Substitutions in an antibody Fv against a Burkholderiales PD-(D/E)XK endonuclease

The binder covers a patch of strands and loops on a group I intron-associated PD-(D/E)XK endonuclease from Burkholderiales, where aromatic rings and prolines lie among charged side chains.

Target sequence: MERDSPCHFKGSASEHVAAAWFLRSDRAVYWPAVQQGAADFIVDLPEGFKRIQVKTATWNRGSPPWEYLQCRTRPTNRYQHYAAHELYDRLVVVCPSFKRLWCIPADQITSSNLCLDGTHPNRKRSVWADYEHSL

Starting Fv: VH: EVQLQQSGAELVKPGASVKLSCKASGYTFTRHYMHWVKQRPGRGLEWIGRILPKYGVTKYNEKFKSKATLTVDKPSSTAYMQLSSLTSEDSAVYYCARANSETKTQFDYWGQGTTLTVSS VL: QAVVTQESALTTSPGETVTLTCRSSTGAVTTSNYANWVQEKPDHLFTGLIGGTSNRFPGVPARFSGSLIGNKAALTITGAQTEDEAIYFCALLYDYDEVFGGGTKLTVL

The predicted pose of the binder on its target:
Amino acid sequence: MERDSPCHFKGSASEHVAAAWFLRSDRAVYWPAVQQGAADFIVDLPEGFKRIQVKTATWNRGSPPWEYLQCRTRPTNRYQHYAAHELYDRLVVVCPSFKRLWCIPADQITSSNLCLDGTHPNRKRSVWADYEHSL
Amino acid sequence: EVQLQQSGAELVKPGASVKLSCKASGYTFTRHYMHWVKQRPGRGLEWIGRILPKYGVTKYNEKFKSKATLTVDKPSSTAYMQLSSLTSEDSAVYYCARANSETKTQFDYWGQGTTLTVSS
Amino acid sequence: QAVVTQESALTTSPGETVTLTCRSSTGAVTTSNYANWVQEKPDHLFTGLIGGTSNRFPGVPARFSGSLIGNKAALTITGAQTEDEAIYFCALLYDYDEVFGGGTKLTVL
Repeated sequence: MERDSPCHFKGSASEHVAAAWFLRSDRAVYWPAVQQGAADFIVDLPEGFKRIQVKTATWNRGSPPWEYLQCRTRPTNRYQHYAAHELYDRLVVVCPSFKRLWCIPADQITSSNLCLDGTHPNRKRSVWADYEHSL
Repeated sequence: EVQLQQSGAELVKPGASVKLSCKASGYTFTRHYMHWVKQRPGRGLEWIGRILPKYGVTKYNEKFKSKATLTVDKPSSTAYMQLSSLTSEDSAVYYCARANSETKTQFDYWGQGTTLTVSS
Repeated sequence: QAVVTQESALTTSPGETVTLTCRSSTGAVTTSNYANWVQEKPDHLFTGLIGGTSNRFPGVPARFSGSLIGNKAALTITGAQTEDEAIYFCALLYDYDEVFGGGTKLTVL
């Protein structure tokens, strides 16, 4: 088996991984009755109820020799004109294969893509390190 | 003061497997690729593959995909290469060598090499 | 599979300038090949010199420089010294694969 694809989960599986992570921290998770909004679920955090958007990190080999974990910050292309904080309160990025998760406040997100980690020379990996957790 | 300390010489029989080690010190082990290189007399150097320790992501020279397996142990800052189904063609000196991803350089620091002899 | 070719041997004298070359079978060497130069001294003592075409590693003497010349990667030693007698390997990056040249034995007499 080739080791080039470190994340194997599809979107709905990643949502359940993220929800389980919150549940293990004794936080209530509330799912929408219908899946039409920008956020995937709501969590009861100390700061109040927060809208959660979940993304799966993708390992990219876009520019040799560089490799990195990346995700988009909008649920779909139809939201491309929105700031992240208009759509959700936290972006939870999961990488189940590497047993990693990032929980990032939406107000820290100013781009359409995040480079979470890796060897990319033009990205500061320490920017997101404070939001990184083990699964 | 980057150092790569490799395991000692190995004498093994054909058909066996061996696991060579490379202990790194003096830098953040998880952040930089570790390469493995084969040297046979008169044959120059052959690149075997590399691994990024934080995630275990590998890339192999196609020639070595069925021969070599690269792994790491992050707590001990040690990289490993397992060679399987050994033949006399695997007799060589094997090196680990570091890449510095921040300066766009490969092979900046080298281990001392491990001599593997495969004989009946 | 790409083949990387170097001169088998070169001879120079102390104080002279010598240039070693590194040729790609697939065409011109570019900065996207991230040429690396490595020195091998007796016994199996490997030291990195140059990476990313022209970036000297820390501690490498300034007489060593890397460049692209005539569609090849080049290592130039300006004012060669007797301790520079060694075997010099280049490596070129093809996509995510590294390919070494055959090595150049430099003799300094």

All structures and changes in binding described here are computational predictions, unconfirmed by measurement. Numbering runs sequentially along each chain, and residues named without a heavy-chain or light-chain label belong to the target. Each step modifies the parent sequence, the best design so far.

Step 1. Heavy-chain Ser101 in CDR-H3 rests against Thr119, while light-chain Tyr96 in CDR-L3 covers Pro64 and Pro65 and hydrogen-bonds to the backbone of Arg61, Gly62 and Trp66. Does heavy-chain S101M with light-chain Y96I help or hurt?

Result: It is predicted to hurt badly, and no reliable pose emerges. Isoleucine cannot make the tyrosine's hydrogen bonds, which may contribute.

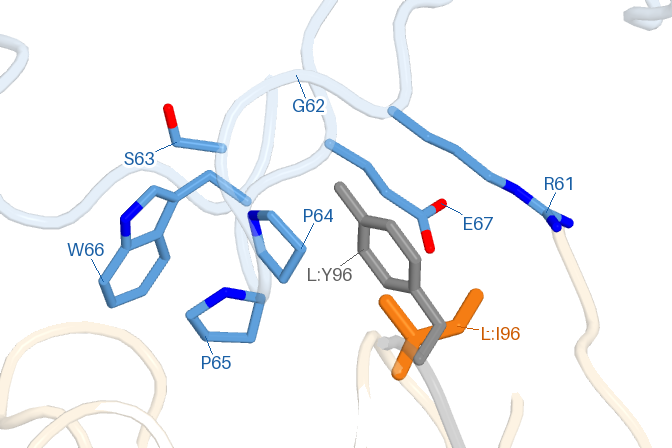
Light-chain Y96I near Arg61, Pro64 and Pro65, with the old side chain gray, the new one orange and target residues blue. Dashes in these pictures mark polar contacts in a single prediction; the text counts only contacts that most of the models share.

Step 2. In CDR-H2, heavy-chain Lys54 forms salt bridges with Asp117 and Glu132, and heavy-chain Val57 touches Trp59 and Phe98. Which binds more strongly, heavy-chain K54R/V57F or the parent sequence?

Result: The parent sequence, by a wide predicted margin. The variant's placement is uncertain. Since charge is preserved, added bulk is a plausible cause.

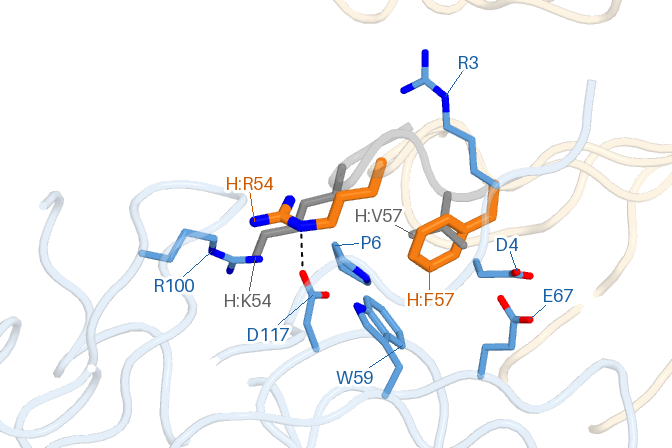
Heavy-chain K54R/V57F near Trp59, Arg100 and Asp117.

Step 3. Heavy-chain Tyr33 in CDR-H1 hydrogen-bonds to Glu67, heavy-chain Ser101 touches Thr119, heavy-chain Lys104 lies against Trp66 and Pro121, and light-chain Tyr96 holds the Pro64 loop. Should heavy-chain Y33F/S101Y/K104G with light-chain Y96W go into affinity maturation?

Result: No; it is expected to undermine binding. The new contacts are unresolved, but losing both tyrosine hydroxyls could cost hydrogen bonds.

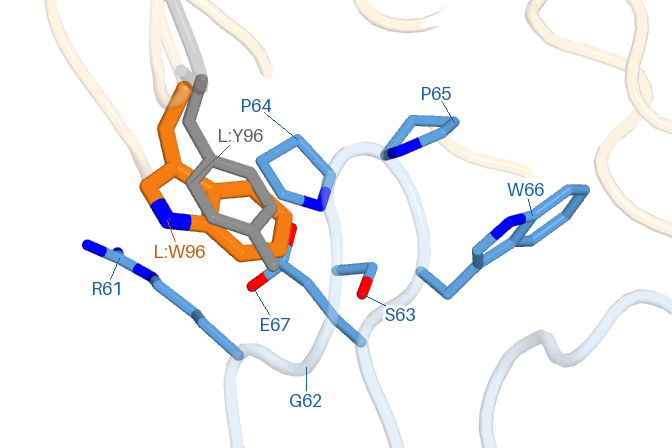
Light-chain Y96W near Arg61, Pro64 and Trp66.

Step 4. Heavy-chain Tyr55 in CDR-H2 touches Trp59, Leu69 and Phe98 and hydrogen-bonds to Asp117. Heavy-chain Ser101, heavy-chain Lys104 and light-chain Tyr96 still meet Thr119, Trp66 and the Pro64 loop, respectively. Is complex formation favored or disfavored by heavy-chain Y55W/S101Q/K104G with light-chain Y96H?

Result: Favored in the model, so this becomes the parent sequence. The tryptophan keeps the aromatic contacts and the Asp117 bond, exchanging Leu69 for Arg100. The glutamine bonds to the Thr119 backbone, the glycine gives up most contact, and the histidine covers both prolines while bonding to the Gly62 backbone. Broader ring packing may help, although no substitution is isolated.

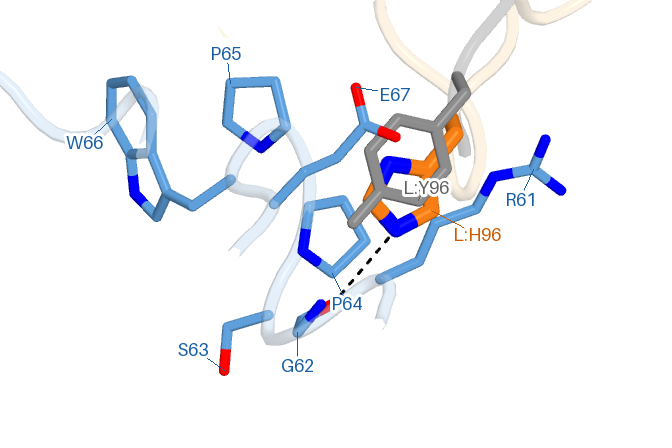
Light-chain Y96H near Gly62, Pro64 and Pro65.

Step 5. Heavy-chain Leu52 in CDR-H2 touches Trp59 and Thr119, heavy-chain Trp55 meets Trp59, Phe98 and Asp117, and heavy-chain Gln101 bonds to Thr119. True or false: heavy-chain L52Y/W55V/Q101H binds less tightly than the parent sequence.

Result: True; predicted binding is far weaker, with no dependable pose. Valine probably cannot replace the tryptophan's broad face and hydrogen-bond donor.

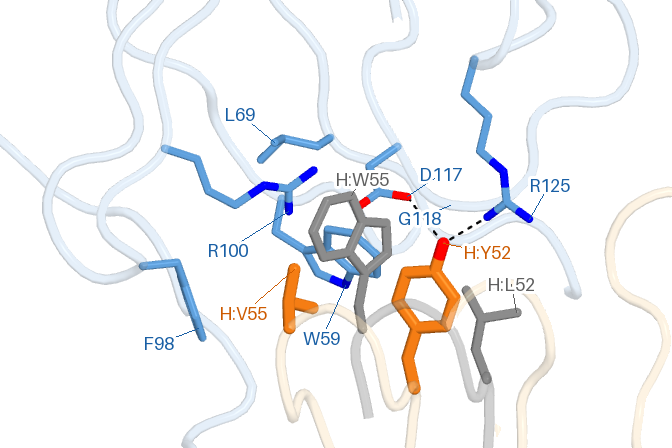
Heavy-chain L52Y/W55V near Trp59, Phe98 and Asp117.

Step 6. Heavy-chain Leu52 and heavy-chain Trp55 both contact Trp59, and light-chain His96 lies on the proline pair. Does heavy-chain L52F/W55Y with light-chain H96Y help or hurt?

Result: It hurts computed binding severely and leaves the geometry uncertain. Two substitutions from step 4 are undone, suggesting that one or both matter, though the phenylalanine could also be responsible.

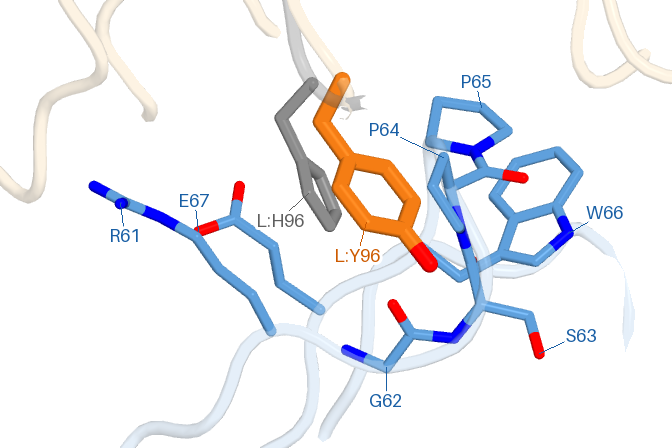
Light-chain H96Y, overlaid on the earlier pose, near Pro64 and Pro65.

Step 7. Heavy-chain Arg31 in CDR-H1 bonds to the Lys124 backbone near the like-charged Arg125, and heavy-chain Tyr33 bonds to Glu67 and Thr119. Light-chain Tyr34 and light-chain Leu93 both touch Pro65. Rank heavy-chain R31W/Y33K with light-chain Y34I/L93Y against the parent sequence: which binds more strongly?

Result: The parent sequence is predicted to be much stronger. The variant cannot be placed confidently, perhaps because it loses tyrosine contacts on both chains.

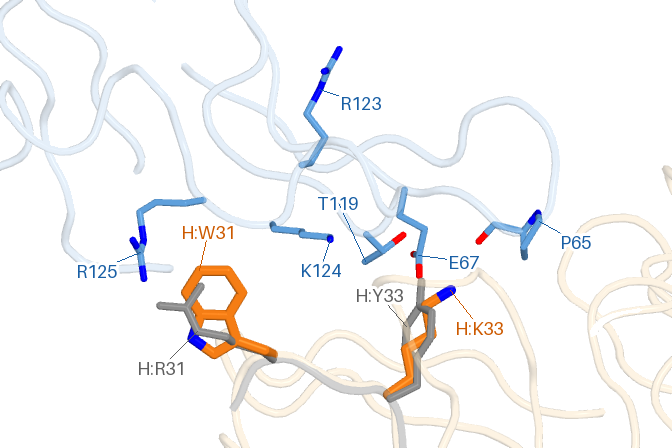
Heavy-chain R31W/Y33K, overlaid on the earlier pose, near Glu67, Thr119 and Arg125.

Step 8. Heavy-chain Tyr33 bonds to Glu67 and Thr119, heavy-chain Leu52 and heavy-chain Val57 lean on Trp59, and light-chain Asp95 grazes Pro64. Should heavy-chain Y33G/L52N/V57T with light-chain D95T go into affinity maturation?

Result: No; modelled binding falls sharply, without a trustworthy pose. Removing a ring and making two hydrophobic side chains polar likely weakens packing.

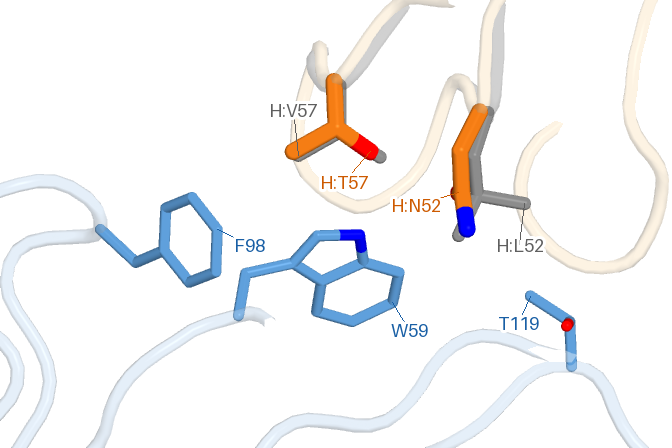
Heavy-chain L52N/V57T, overlaid on the earlier pose, near Trp59, Phe98 and Thr119.

Step 9. Heavy-chain Tyr33 holds Glu67 and Thr119, and heavy-chain Glu102 in CDR-H3 forms a salt bridge with Lys124. Is complex formation favored or disfavored by heavy-chain Y33L/E102D?

Result: Strongly disfavored in the prediction, with contacts unresolved. Leucine lacks a hydroxyl, and the shorter aspartate may not reach Lys124.

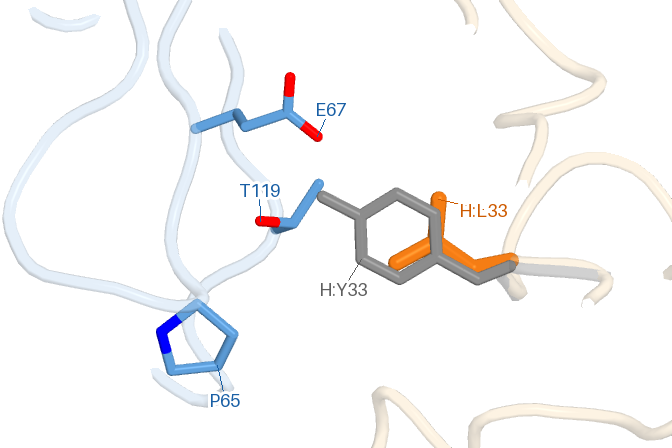
Heavy-chain Y33L, overlaid on the earlier pose, near Pro65, Glu67 and Thr119.

Step 10. Heavy-chain Leu52 touches Trp59 and Thr119, heavy-chain Glu102 pairs with Lys124, and light-chain Leu93 rests on Pro64 and Pro65. True or false: heavy-chain L52F/E102R with light-chain L93N binds less tightly than the parent sequence.

Result: False; it is predicted to bind more tightly and becomes the parent sequence. The phenylalanine keeps both partners, the arginine loses the salt bridge and only brushes Pro121, and the asparagine skims the proline pair. Light-chain His96 gains contact with Trp66. A better overall fit is possible, but these contacts do not clearly explain the gain.

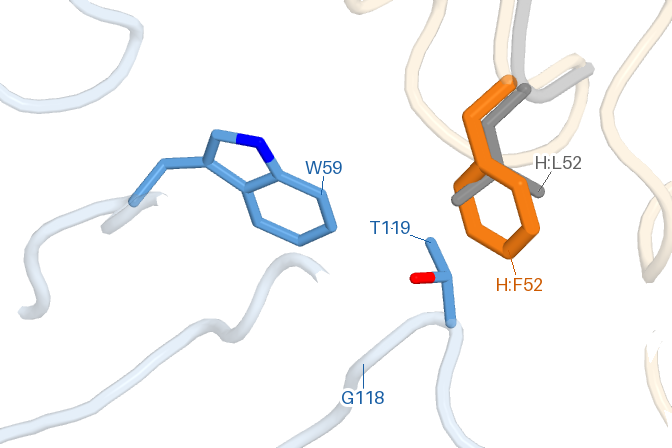
Heavy-chain L52F near Trp59, Gly118 and Thr119.

Step 11. Heavy-chain Lys54 forms a salt bridge with Asp117, while heavy-chain Asn100 in CDR-H3 has no lasting target contact. Does heavy-chain K54Y/N100D help or hurt?

Result: It helps predicted binding, and both substitutions are carried forward. The tyrosine lies against Arg125 and hydrogen-bonds to it, and heavy-chain Trp55 now reaches Arg125 too. A neutral ring probably suits that arginine better than a positive lysine does. The aspartate makes no steady contact but could act indirectly.

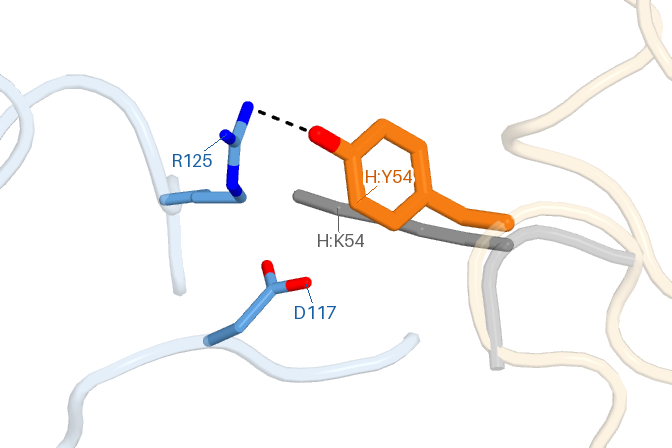
Heavy-chain K54Y near Asp117 and Arg125.

Step 12. Heavy-chain Phe52 now touches Thr119, heavy-chain Trp55 spans Trp59, Phe98, Arg100, Asp117 and Arg125, and light-chain Tyr34 in CDR-L1 covers the proline pair and bonds to the Pro64 backbone. Which binds more strongly, heavy-chain F52Q/W55M with light-chain Y34V or the parent sequence?

Result: The parent sequence, by a large computed margin. No convincing pose is found, plausibly because the replacements lack flat aromatic faces for packing.

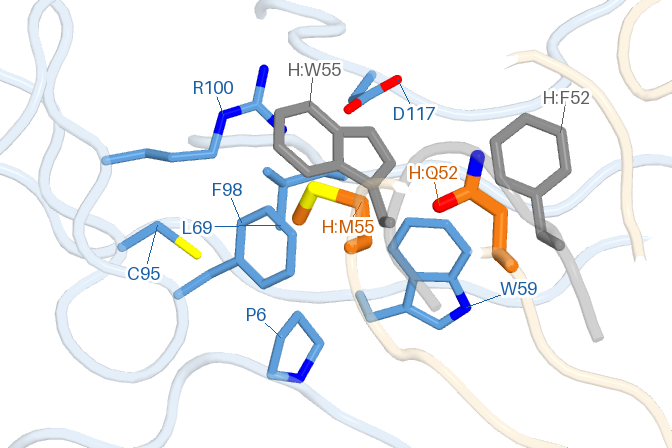
Heavy-chain F52Q/W55M near Trp59, Phe98 and Asp117.

Step 13. In CDR-H2, heavy-chain Arg50 pairs with Glu67 near the like-charged Arg61, and heavy-chain Thr58 bonds to the Arg3 backbone. Heavy-chain Arg102 grazes Trp66 and Pro121, and heavy-chain Gln106 brushes Pro65. Should heavy-chain R50K/T58Q/R102E/Q106L go into affinity maturation?

Result: No; it is expected to weaken binding. The lysine keeps the Glu67 salt bridge, the glutamine's backbone bonds to Arg61, the glutamate regains Lys124, and the leucine stays marginal. Light-chain His96 gains Glu67, but heavy-chain Tyr33 loses its hold on Pro65 and its bond to Thr119, which may outweigh the additions.

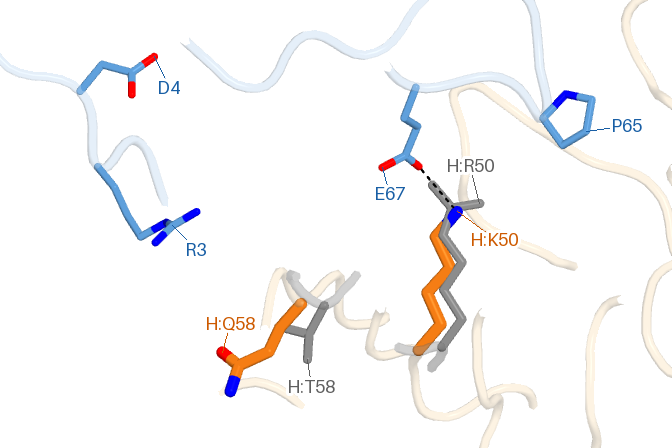
Heavy-chain R50K/T58Q near Arg3, Pro65 and Glu67.

Step 14. Heavy-chain Arg31 now forms a salt bridge with Asp117 and bonds to the Gly118 backbone, while heavy-chain Tyr33 bonds to Pro65, Glu67 and Thr119. Is complex formation favored or disfavored by heavy-chain R31N/Y33M?

Result: Heavily disfavored in the model, with no secure placement. Asparagine lacks the charge and methionine the hydroxyl, so this polar network probably breaks.

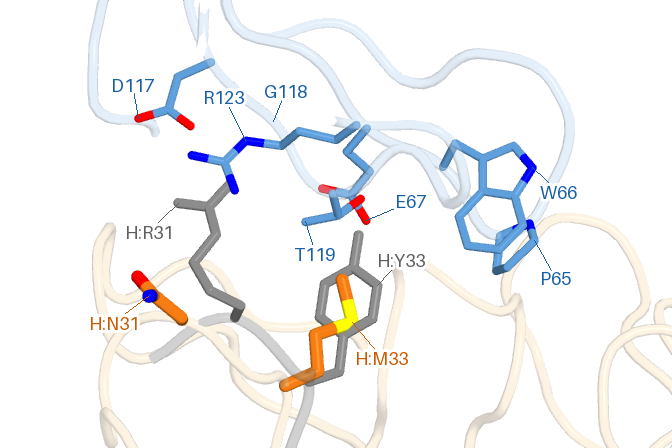
Heavy-chain R31N/Y33M near Glu67, Asp117 and Thr119.

Step 15. Heavy-chain Thr58 bonds to the Arg3 backbone, and heavy-chain Gly104 hardly reaches Pro65 and Trp66. True or false: heavy-chain T58N/G104W binds less tightly than the parent sequence.

Result: True; predicted binding is much weaker. The asparagine loses the Arg3 bond and only grazes Glu2 and Asp4. The tryptophan meets Trp66 and heavy-chain Gln106 settles on Pro65, but heavy-chain Trp55 loses Arg125 and light-chain Asn93 loses Pro64. The added bulk or the lost bond may shift the whole binder.

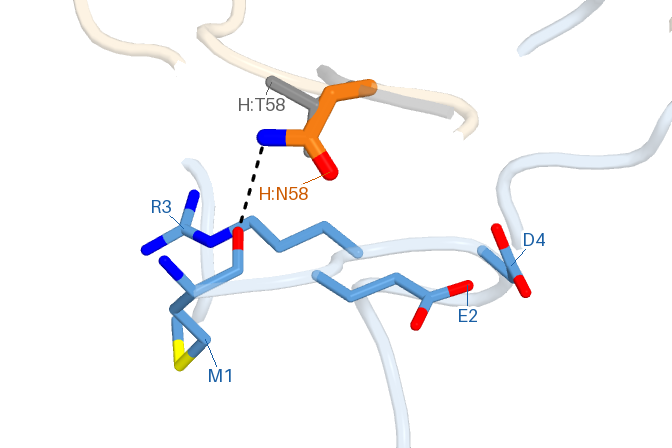
Heavy-chain T58N near Glu2, Arg3 and Asp4.

Step 16. Heavy-chain Phe52 touches Thr119, heavy-chain Trp55 covers the patch around Trp59 and Asp117, and light-chain His96 contacts Arg61, the proline pair and Trp66. Does heavy-chain F52L/W55Y with light-chain H96Y help or hurt?

Result: It is predicted to hurt greatly, leaving the pose uncertain. As step 6 restores the same tyrosines, that pair appears unfavorable with either leucine or phenylalanine at heavy-chain position 52.

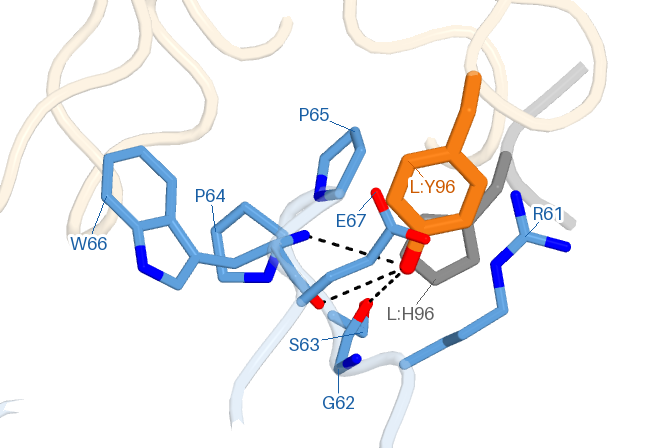
Light-chain H96Y near Arg61, Pro65 and Trp66.

Step 17. Heavy-chain Arg31 holds Asp117 and Gly118, while heavy-chain Gln106 and light-chain Asp95 only skim the proline pair. Which binds more strongly, heavy-chain R31H/Q106V with light-chain D95L or the parent sequence?

Result: The parent sequence is predicted to be far stronger. The variant's contacts are unresolved, but a shorter, mostly neutral histidine would likely lose the Asp117 salt bridge.

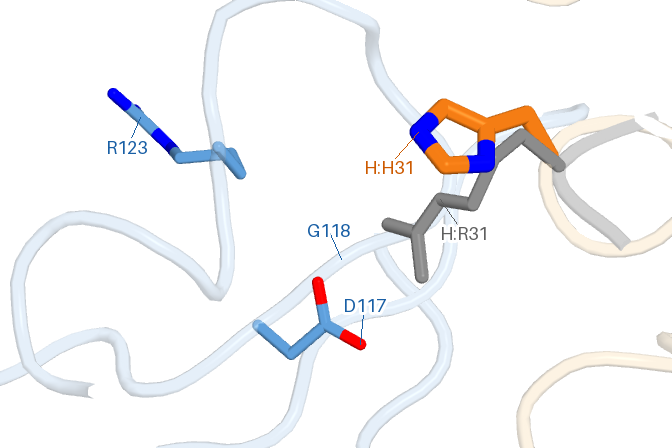
Heavy-chain R31H, overlaid on the earlier pose, near Asp117, Gly118 and Arg123.

The best design comes from step 11 and is predicted to bind far better than the start, with a confidently modelled interface. It carries heavy-chain L52F/K54Y/Y55W/N100D/S101Q/E102R/K104G and light-chain L93N/Y96H.

Final Fv: VH: EVQLQQSGAELVKPGASVKLSCKASGYTFTRHYMHWVKQRPGRGLEWIGRIFPYWGVTKYNEKFKSKATLTVDKPSSTAYMQLSSLTSEDSAVYYCARADQRTGTQFDYWGQGTTLTVSS VL: QAVVTQESALTTSPGETVTLTCRSSTGAVTTSNYANWVQEKPDHLFTGLIGGTSNRFPGVPARFSGSLIGNKAALTITGAQTEDEAIYFCALNYDHDEVFGGGTKLTVL

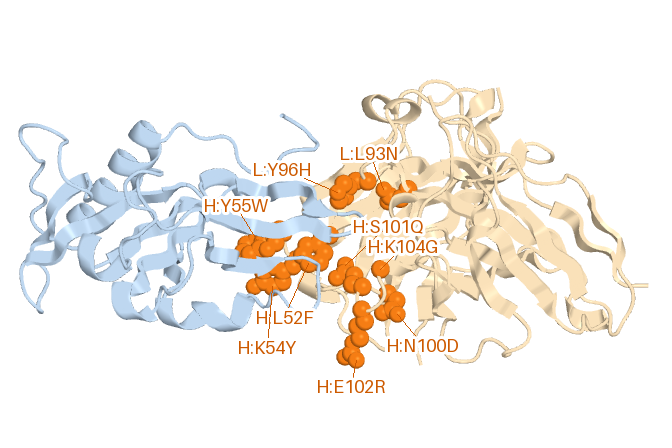
The whole final complex, with the target pale blue, the binder pale orange and side chains that differ from the start as orange spheres.

Because substitutions always come in groups here, preferences at single positions are inferences. The predictions favor an aromatic CDR-H2: heavy-chain Trp55 against Trp59, Phe98 and Asp117, heavy-chain Tyr54 against Arg125, and heavy-chain Phe52 against Thr119, with a compact, hydrophobic heavy-chain Val57 alongside. They also favor keeping the polar anchors, namely heavy-chain Arg31 for Asp117, heavy-chain Tyr33 and heavy-chain Arg50 for Glu67, and heavy-chain Thr58 for the Arg3 backbone. The Pro64 loop appears to suit rings that can also hydrogen-bond to its backbone, as light-chain Tyr34 and light-chain His96 do.

The predictions disfavor combinations that replace heavy-chain Tyr33, strip the ring from heavy-chain position 55, or put large rings at heavy-chain positions 57 or 104. An added salt bridge or packing contact does not seem worth having when it disturbs the existing anchors.